Researcher: The surface this binder covers is mostly β-strand and loop, with exposed hydrophobic side chains and charged ones around the rim. The target is a TfoX N-terminal domain-containing protein from Acetobacteraceae, and the binder is a 67-residue helical minibinder.

Target: MRQPDRLADLVVELLDPLGPVSARRMFGGVGLFHRGLMFGLIVRDELFLKAGAANLAAFEAAGEAAFSYETRTGTHTLRSYWRCPPDLLDDGETFRDWARKAIEAATEASRAKPKAPRRRATGP

Starting binder: ESPIIERILEYLIEIIEEDGEGEESEDDDEFSLRAFIRFIIEMIENGQDPEDILVIAILFIQWRRRR

Modeller: The structures and binding effects are plausible, but they are computed, not measured. Every change is in the binder, and each design is compared with the running best.

Researcher: Take Q48N+Q62M+W63Y. Loop residue Q48 rests on target L37 and M38 and hydrogen-bonds to the M38 backbone. In helix 3, Q62 grazes target Y69 and E70, and W63 lies on F27. Is the binder likely to get stickier?

Modeller: Yes, likely stickier, and this becomes the running best. N48 hydrogen-bonds to the backbone of both target G36 and M38, so the shorter amide may fit that edge better. Y63 keeps target F27 and M62 makes only light contact, but no change can be credited alone.

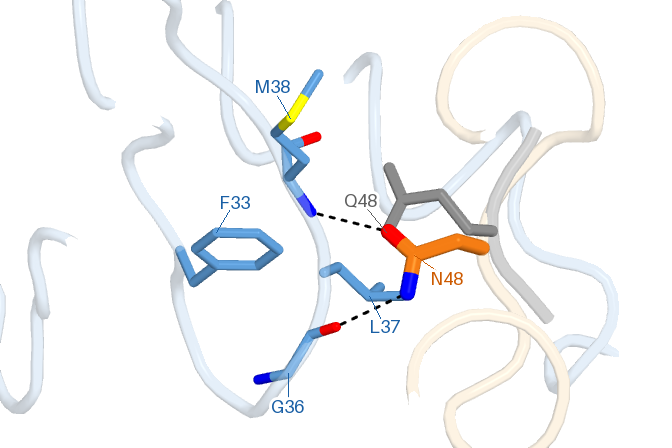
Q48N beside target G36, L37 and M38, with the old side chain gray, the new one orange and target residues blue. Dashes in these pictures mark polar contacts in a single prediction; the discussion ignores those that don't recur across predictions.

Researcher: In helix 3, I56 touches target M26 and F27, and F60 and Y63 also meet F27. Does I56V+F60Y+Y63W leave binding intact?

Modeller: Yes, predicted binding is essentially untouched, so the running best stays. All three still reach target F27, and V56 also meets M26 and M38. Similar side chains seem interchangeable here.

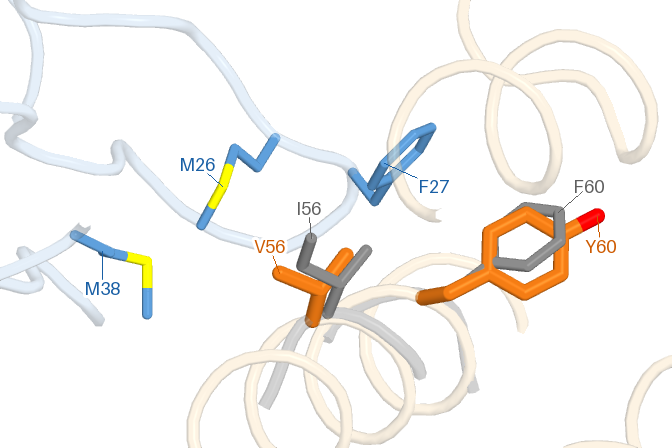
I56V and F60Y near target M26, F27 and M38.

Researcher: In helix 2, F39 covers target R24, M26 and F33, and E42 pairs with R24. E51, in helix 3, hydrogen-bonds to target S80. Does F39Y+E42D+E51N tighten or loosen the modelled complex?

Modeller: Neither, and nothing carries forward. Y39 hydrogen-bonds to the target's R25 backbone and lies on M26 and F27. D42 keeps the salt bridge, while N51 loses its hydrogen bond. Gains and losses may cancel.

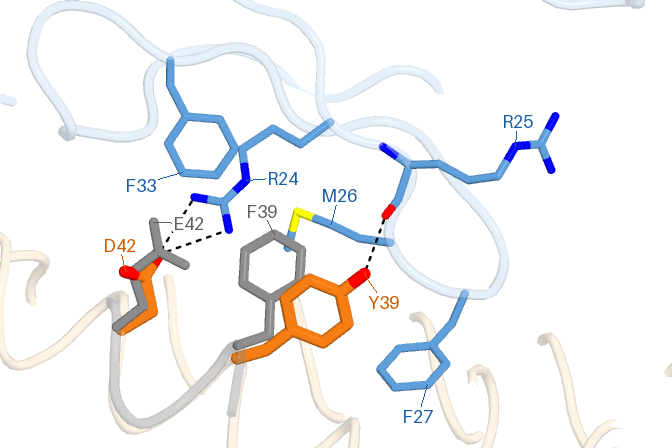
F39Y and E42D with target R24, R25, M26, F27 and F33.

Researcher: Besides F39 on that patch, F31 in helix 2 touches target F27, and loop residue D49 pairs with target K50 and rests on A109. Is binding impaired by F31Y+F39L+D49S?

Modeller: No, it's predicted to be preserved, with no gain to keep. Y31 stays on target F27, L39 holds only M26, and S49 loses the salt bridge. Apparently both that bridge and the ring at 39 are dispensable.

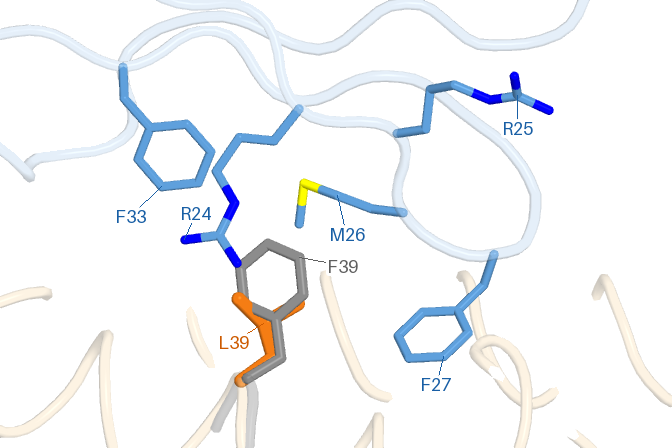
F39L beside target R24, M26 and F33.

Researcher: N46 ends helix 2 against target G36, N48 bonds to the backbone there, and F60 lies on target F27. Would N46Y+N48I+F60I be a step backward?

Modeller: Yes, predicted binding worsens, and no reliable bound arrangement emerges. Isoleucine's side chain cannot make N48's hydrogen bonds, which is one possible cause.

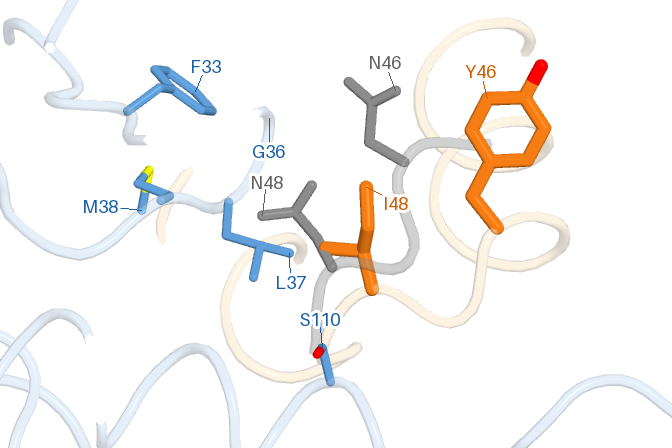
N48I and N46Y near target G36, L37 and M38.

Researcher: Consider R7L+F39L+N46Y+V55L. R7, in helix 1, grazes target Y69, and F39 and N46 sit as before. V55, in helix 3, nestles among target M38, L41, L78 and Y81. Would this hold more firmly?

Modeller: No, about as firmly in the model, so it isn't kept. L55 trades target M38 for F67, Y46 meets R35 and G36, L39 keeps M26, and L7 makes no lasting contact. Since N46Y is tolerated here, the previous loss more likely involves position 48 or 60.

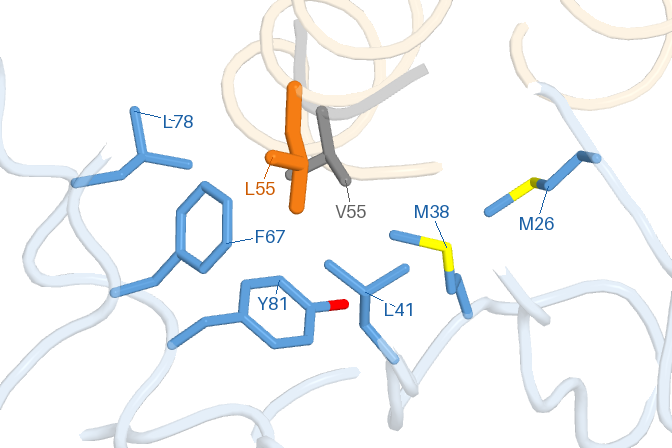
V55L among target M38, L41, F67, L78 and Y81.

Researcher: E14 in helix 1 pairs with target R72, M43 in helix 2 touches target M38, and D49 pairs with target K50. Is E14A+M43F+D49V likely to be stickier?

Modeller: No, likely unchanged, and the running best stands. Both salt bridges go, but V49 keeps target A109 and F43 adds F33. Exposed ion pairs compete with water and may be worth little, or the extra packing may compensate.

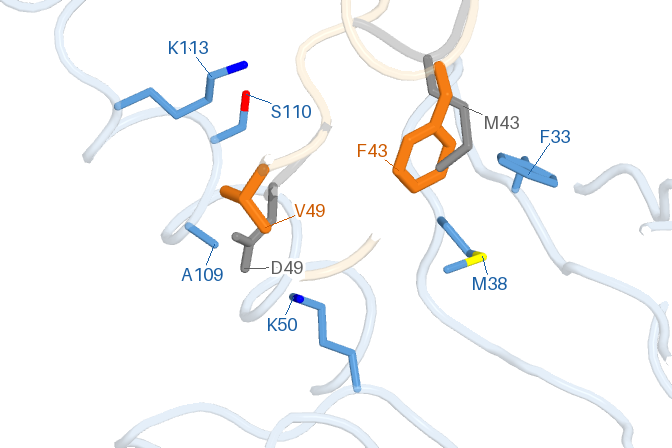
D49V and M43F with target F33, M38, K50 and A109.

Researcher: F39 sits by target R24, D49 by K50 and Y63 on F27, while R65 in helix 3 lies near the like-charged target R72. Does F39K+D49L+Y63F+R65M leave binding intact?

Modeller: No, it's predicted to impair binding, and the binder's placement becomes uncertain. Lysine at 39 would put positive charge on a hydrophobic patch beside an arginine, a plausible but unproven cause.

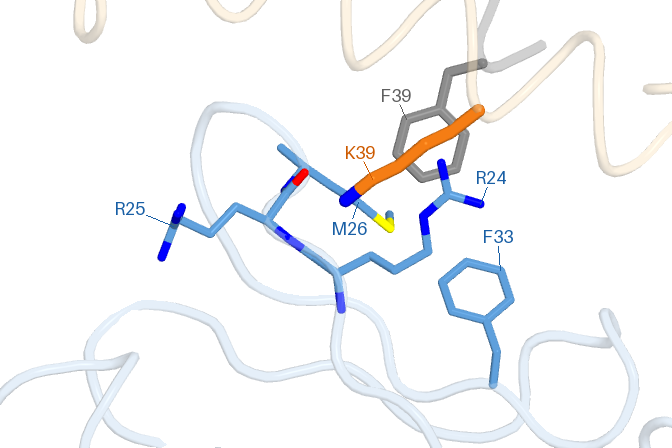
F39K laid onto the earlier design's pose, near target R24, M26 and F33.

Researcher: F36 in helix 2 and Y63 both touch target F27, and N48 bonds to the target backbone at G36 and M38. Does F36L+N48Y+Y63W tighten or loosen the modelled complex?

Modeller: Neither, so it's set aside. L36 and W63 keep target F27. Y48 retains the hydrogen bond to target G36 and lies on F33, perhaps making up for the bond lost at M38.

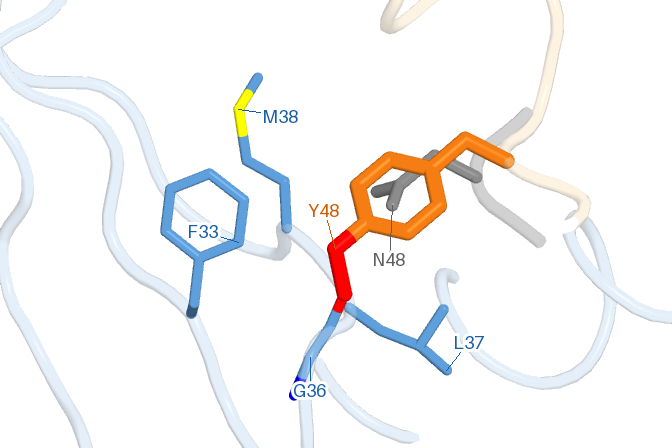
N48Y with target F33, G36, L37 and M38.

Researcher: A35 in helix 2 brushes target F27. D49 and helix 3's D52 both pair with target K50, and D52 also touches M38 and hydrogen-bonds to Y81. Is binding impaired by A35T+D49F+D52S?

Modeller: Yes, impaired in the prediction, with no trustworthy pose. Losing D49 was tolerated earlier, but here target K50 loses both acidic partners. That, or the bulk of F49, may be responsible.

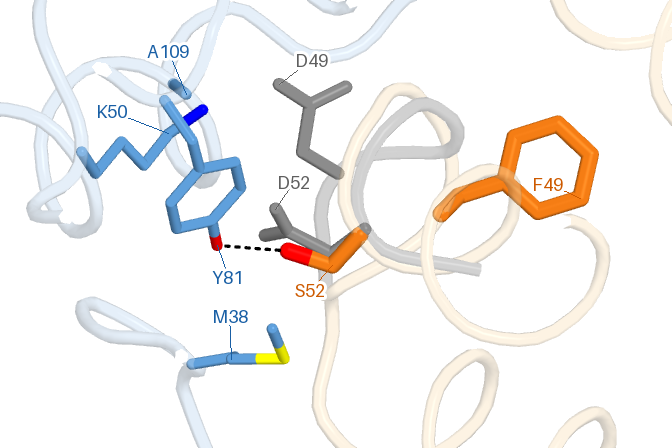
D52S and D49F near target M38, K50, Y81 and A109.

Researcher: E14 and R65 lie near target R72, N48 bonds to the target backbone, and M62 skims target V43, R44, F67 and Y69. Would E14Y+N48V+M62V+R65D be a step backward?

Modeller: Yes, binding is expected to worsen, and the model can't settle on a pose. Valine, like isoleucine, leaves position 48 without a hydrogen-bonding side chain, though the other changes could contribute.

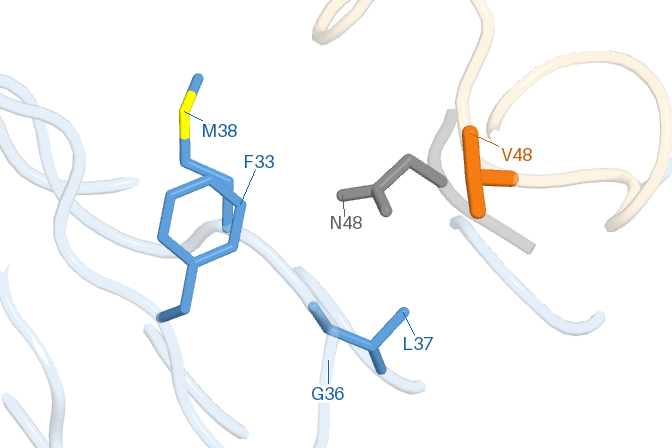
N48V beside target G36, L37 and M38.

Researcher: E18 in helix 1 has no lasting contact. F31 touches target F27, S32 brushes it, and I56 meets it and M26. With E18Q+F31V+S32F+I56F, would the binder hold more firmly?

Modeller: No, less firmly, by prediction. F32 gains target F27, but V31, F56 and the unchanged F36 all lose it, and Q18 stays clear. The new rings may disrupt the cluster around that target side chain.

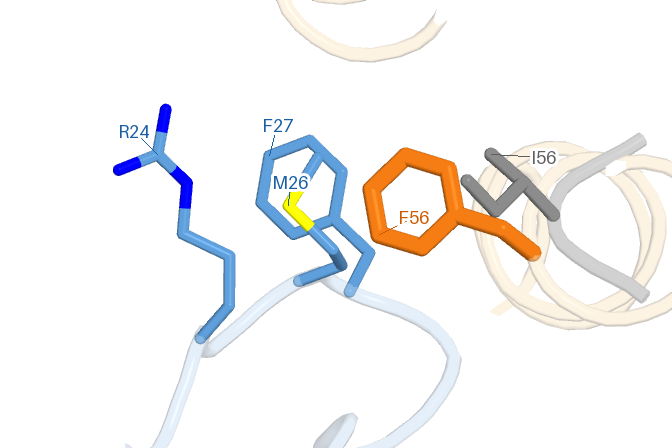
I56F with target R24, M26 and F27.

Researcher: Y11 in helix 1 rests on target T71, F31 on target F27, and I61 in helix 3 has no lasting contact. Is Y11V+F31Y+I61R likely to be stickier?

Modeller: Yes, likely much stickier, and it's the new running best. R61 hydrogen-bonds to the target's E70 backbone. V11 only skims target T71, while binder E10 now bonds to T71 and binder R7 reaches target H76. Y31 keeps target F27 and appeared earlier without a gain, so I suspect the other two, with the smaller residue at 11 letting helix 1 settle against the target.

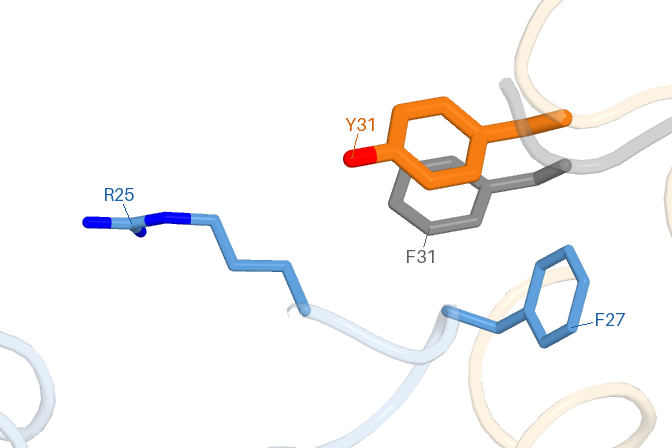
F31Y near target R25 and F27.

Researcher: F39 now covers target R24, M26, F27 and F33. E51 touches target L78 and S80, I56 meets M26 and F27, and F60 meets F27. Does F39L+E51D+I56V+F60Y leave binding intact?

Modeller: Yes, and it improves predicted binding, so all four carry forward. D51 adds a hydrogen bond to target S80. L39 keeps target R24 and M26, V56 keeps M26, and Y60 keeps F27. Binder A35 and L54 gain packing, so smaller side chains may allow a closer fit. Only E51D is new, but the others were tried in different settings, so credit stays shared.

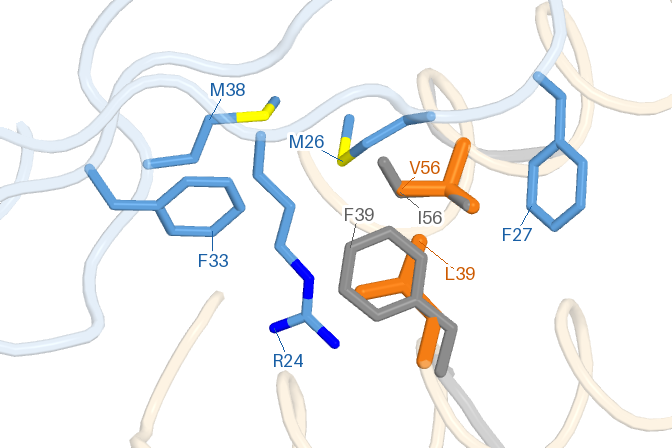
F39L and I56V with target R24, M26, F27, F33 and M38.

Researcher: In helix 1, I4 grazes target L78, and R7 lies on Y69 and hydrogen-bonds to H76. A35 touches target F27, and P50, starting helix 3, has no lasting contact. Does I4L+R7D+A35V+P50S tighten or loosen the modelled complex?

Modeller: It loosens it. D7 bonds to target Y69 but loses H76, and binder E10 loses target T73. V35 keeps target F27, while L4 and S50 stay clear. Arginine's reach may help position helix 1 in this setting.

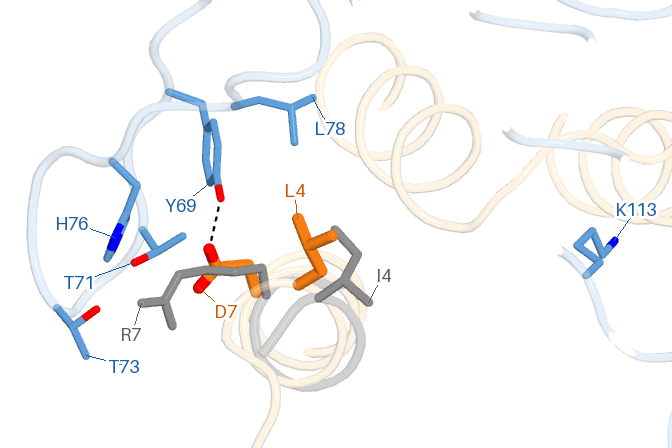
R7D and I4L near target Y69, T73, H76 and L78.

Researcher: E14 now bonds to the target's R72 backbone, and D52 holds target K50 and Y81. I58 touches target F67 and Y69, and L59 sits among M26, G28, G29, L41 and V43. Is binding impaired by E14D+D52L+I58L+L59M?

Modeller: Yes, predicted binding suffers. L58 and M59 keep most of their contacts, and D14 switches to a salt bridge with target R72. L52 retains only target M38, so its lost polar bonds are the likeliest cost.

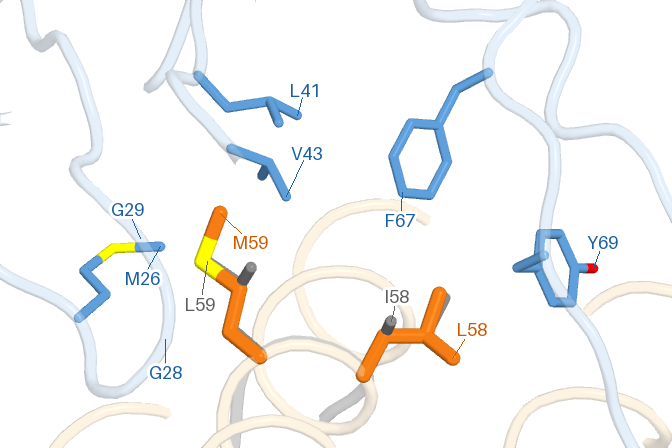
L59M and I58L with target M26, G28, L41, V43, F67 and Y69.

Researcher: E42 pairs with target R24, P50 stays clear, and L59 fills its pocket while bonding backbone to backbone with target G28. Would E42R+P50R+L59F be a step backward?

Modeller: No, more like standing still in the model, and it isn't kept. F59 preserves leucine's contacts, and R50 stays clear. R42 puts like charge beside target R24, suggesting that this pairing matters little or its loss is offset.

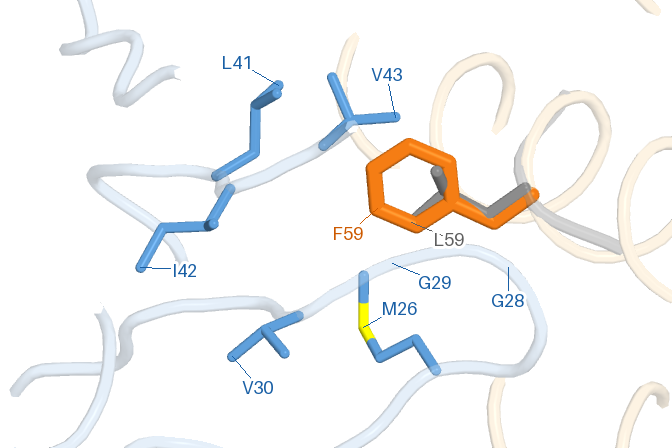
L59F among target M26, G28, G29, L41 and V43.

Researcher: D49 and D52 share target K50, and L59 occupies that same pocket. With D49W+D52S+L59S, would the binder hold more firmly?

Modeller: No, less firmly in the prediction. W49 merely brushes target K113, and S52 keeps M38 and Y81, but neither pairs with K50. S59 bonds to the target backbone at M26, G28 and G29 yet gives up the hydrophobic packing. Either loss could explain it.

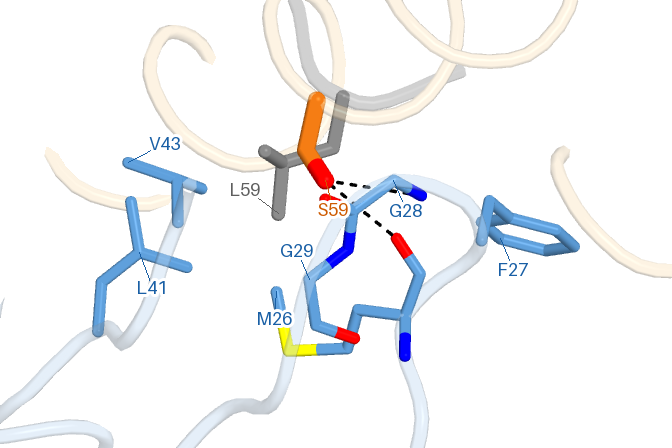
L59S with target M26, G28, G29, L41 and V43.

Researcher: F36 lies on target F27, N48 bonds to the target backbone at G36 and M38, and P50 stays clear. Is F36W+N48G+P50L likely to be stickier?

Modeller: No, likely less sticky. W36 keeps target F27 and L50 makes no lasting contact, but G48 loses both hydrogen bonds. That fits the other variants at 48, although replacing proline and adding glycine could also loosen the loop.

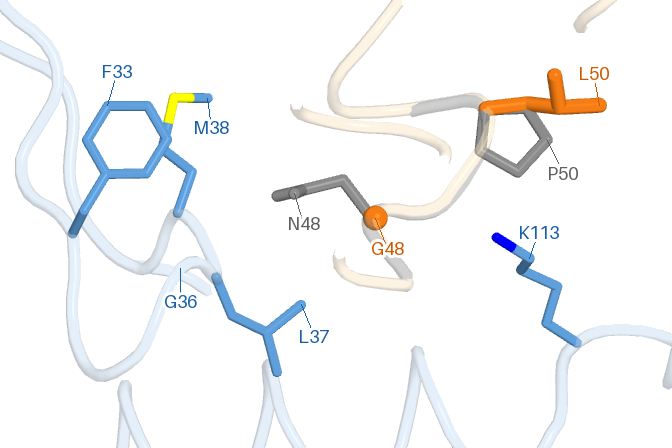
N48G and P50L near target G36, L37, M38 and K113.

Researcher: Which design comes out best overall?

Modeller: The one combining Q48N+Q62M+W63Y, Y11V+F31Y+I61R and F39L+E51D+I56V+F60Y. It is predicted to bind far better than the start, with a confidently modelled interface.

Final binder: ESPIIERILEVLIEIIEEDGEGEESEDDDEYSLRAFIRLIIEMIENGNDPDDILVVAILYRMYRRRR

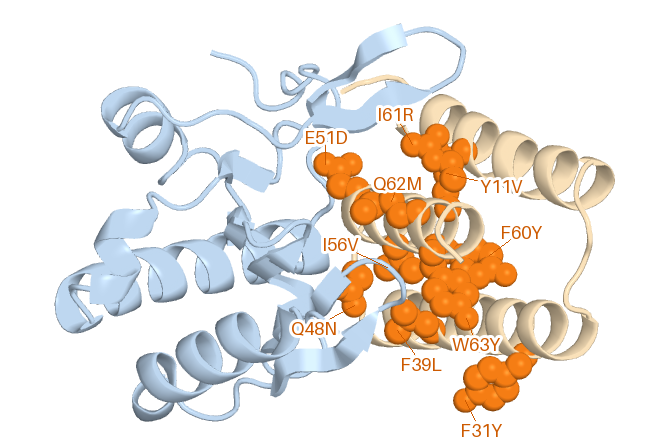
The whole final complex, with the target pale blue, the binder pale orange and side chains that differ from the start as orange spheres.

Researcher: What does this target want from a binder?

Modeller: The predictions favor a hydrophobic center with well-placed polar anchors, though every inference rests on grouped changes. Target M26 and F27 suit nonpolar or aromatic side chains at binder 36, 39, 60 and 63, with valine or isoleucine at 56. Binder 55 suits valine or leucine against target L41 and Y81, and 59 suits leucine or phenylalanine in the neighboring pocket.

For anchors, they favor a hydrogen-bonding side chain such as asparagine at binder 48, aspartate at 52 for target K50 and Y81, and aspartate at 51 for target S80. Binder R7, E10, E14 and R61, alongside a small residue at 11, engage the target from Y69 to H76. The salt bridges from binder 42 and 49 look individually expendable.

The predictions argue against isoleucine, valine or glycine at binder 48, losing the acid at 52, lysine at 39, phenylalanine at 56 and serine at 59.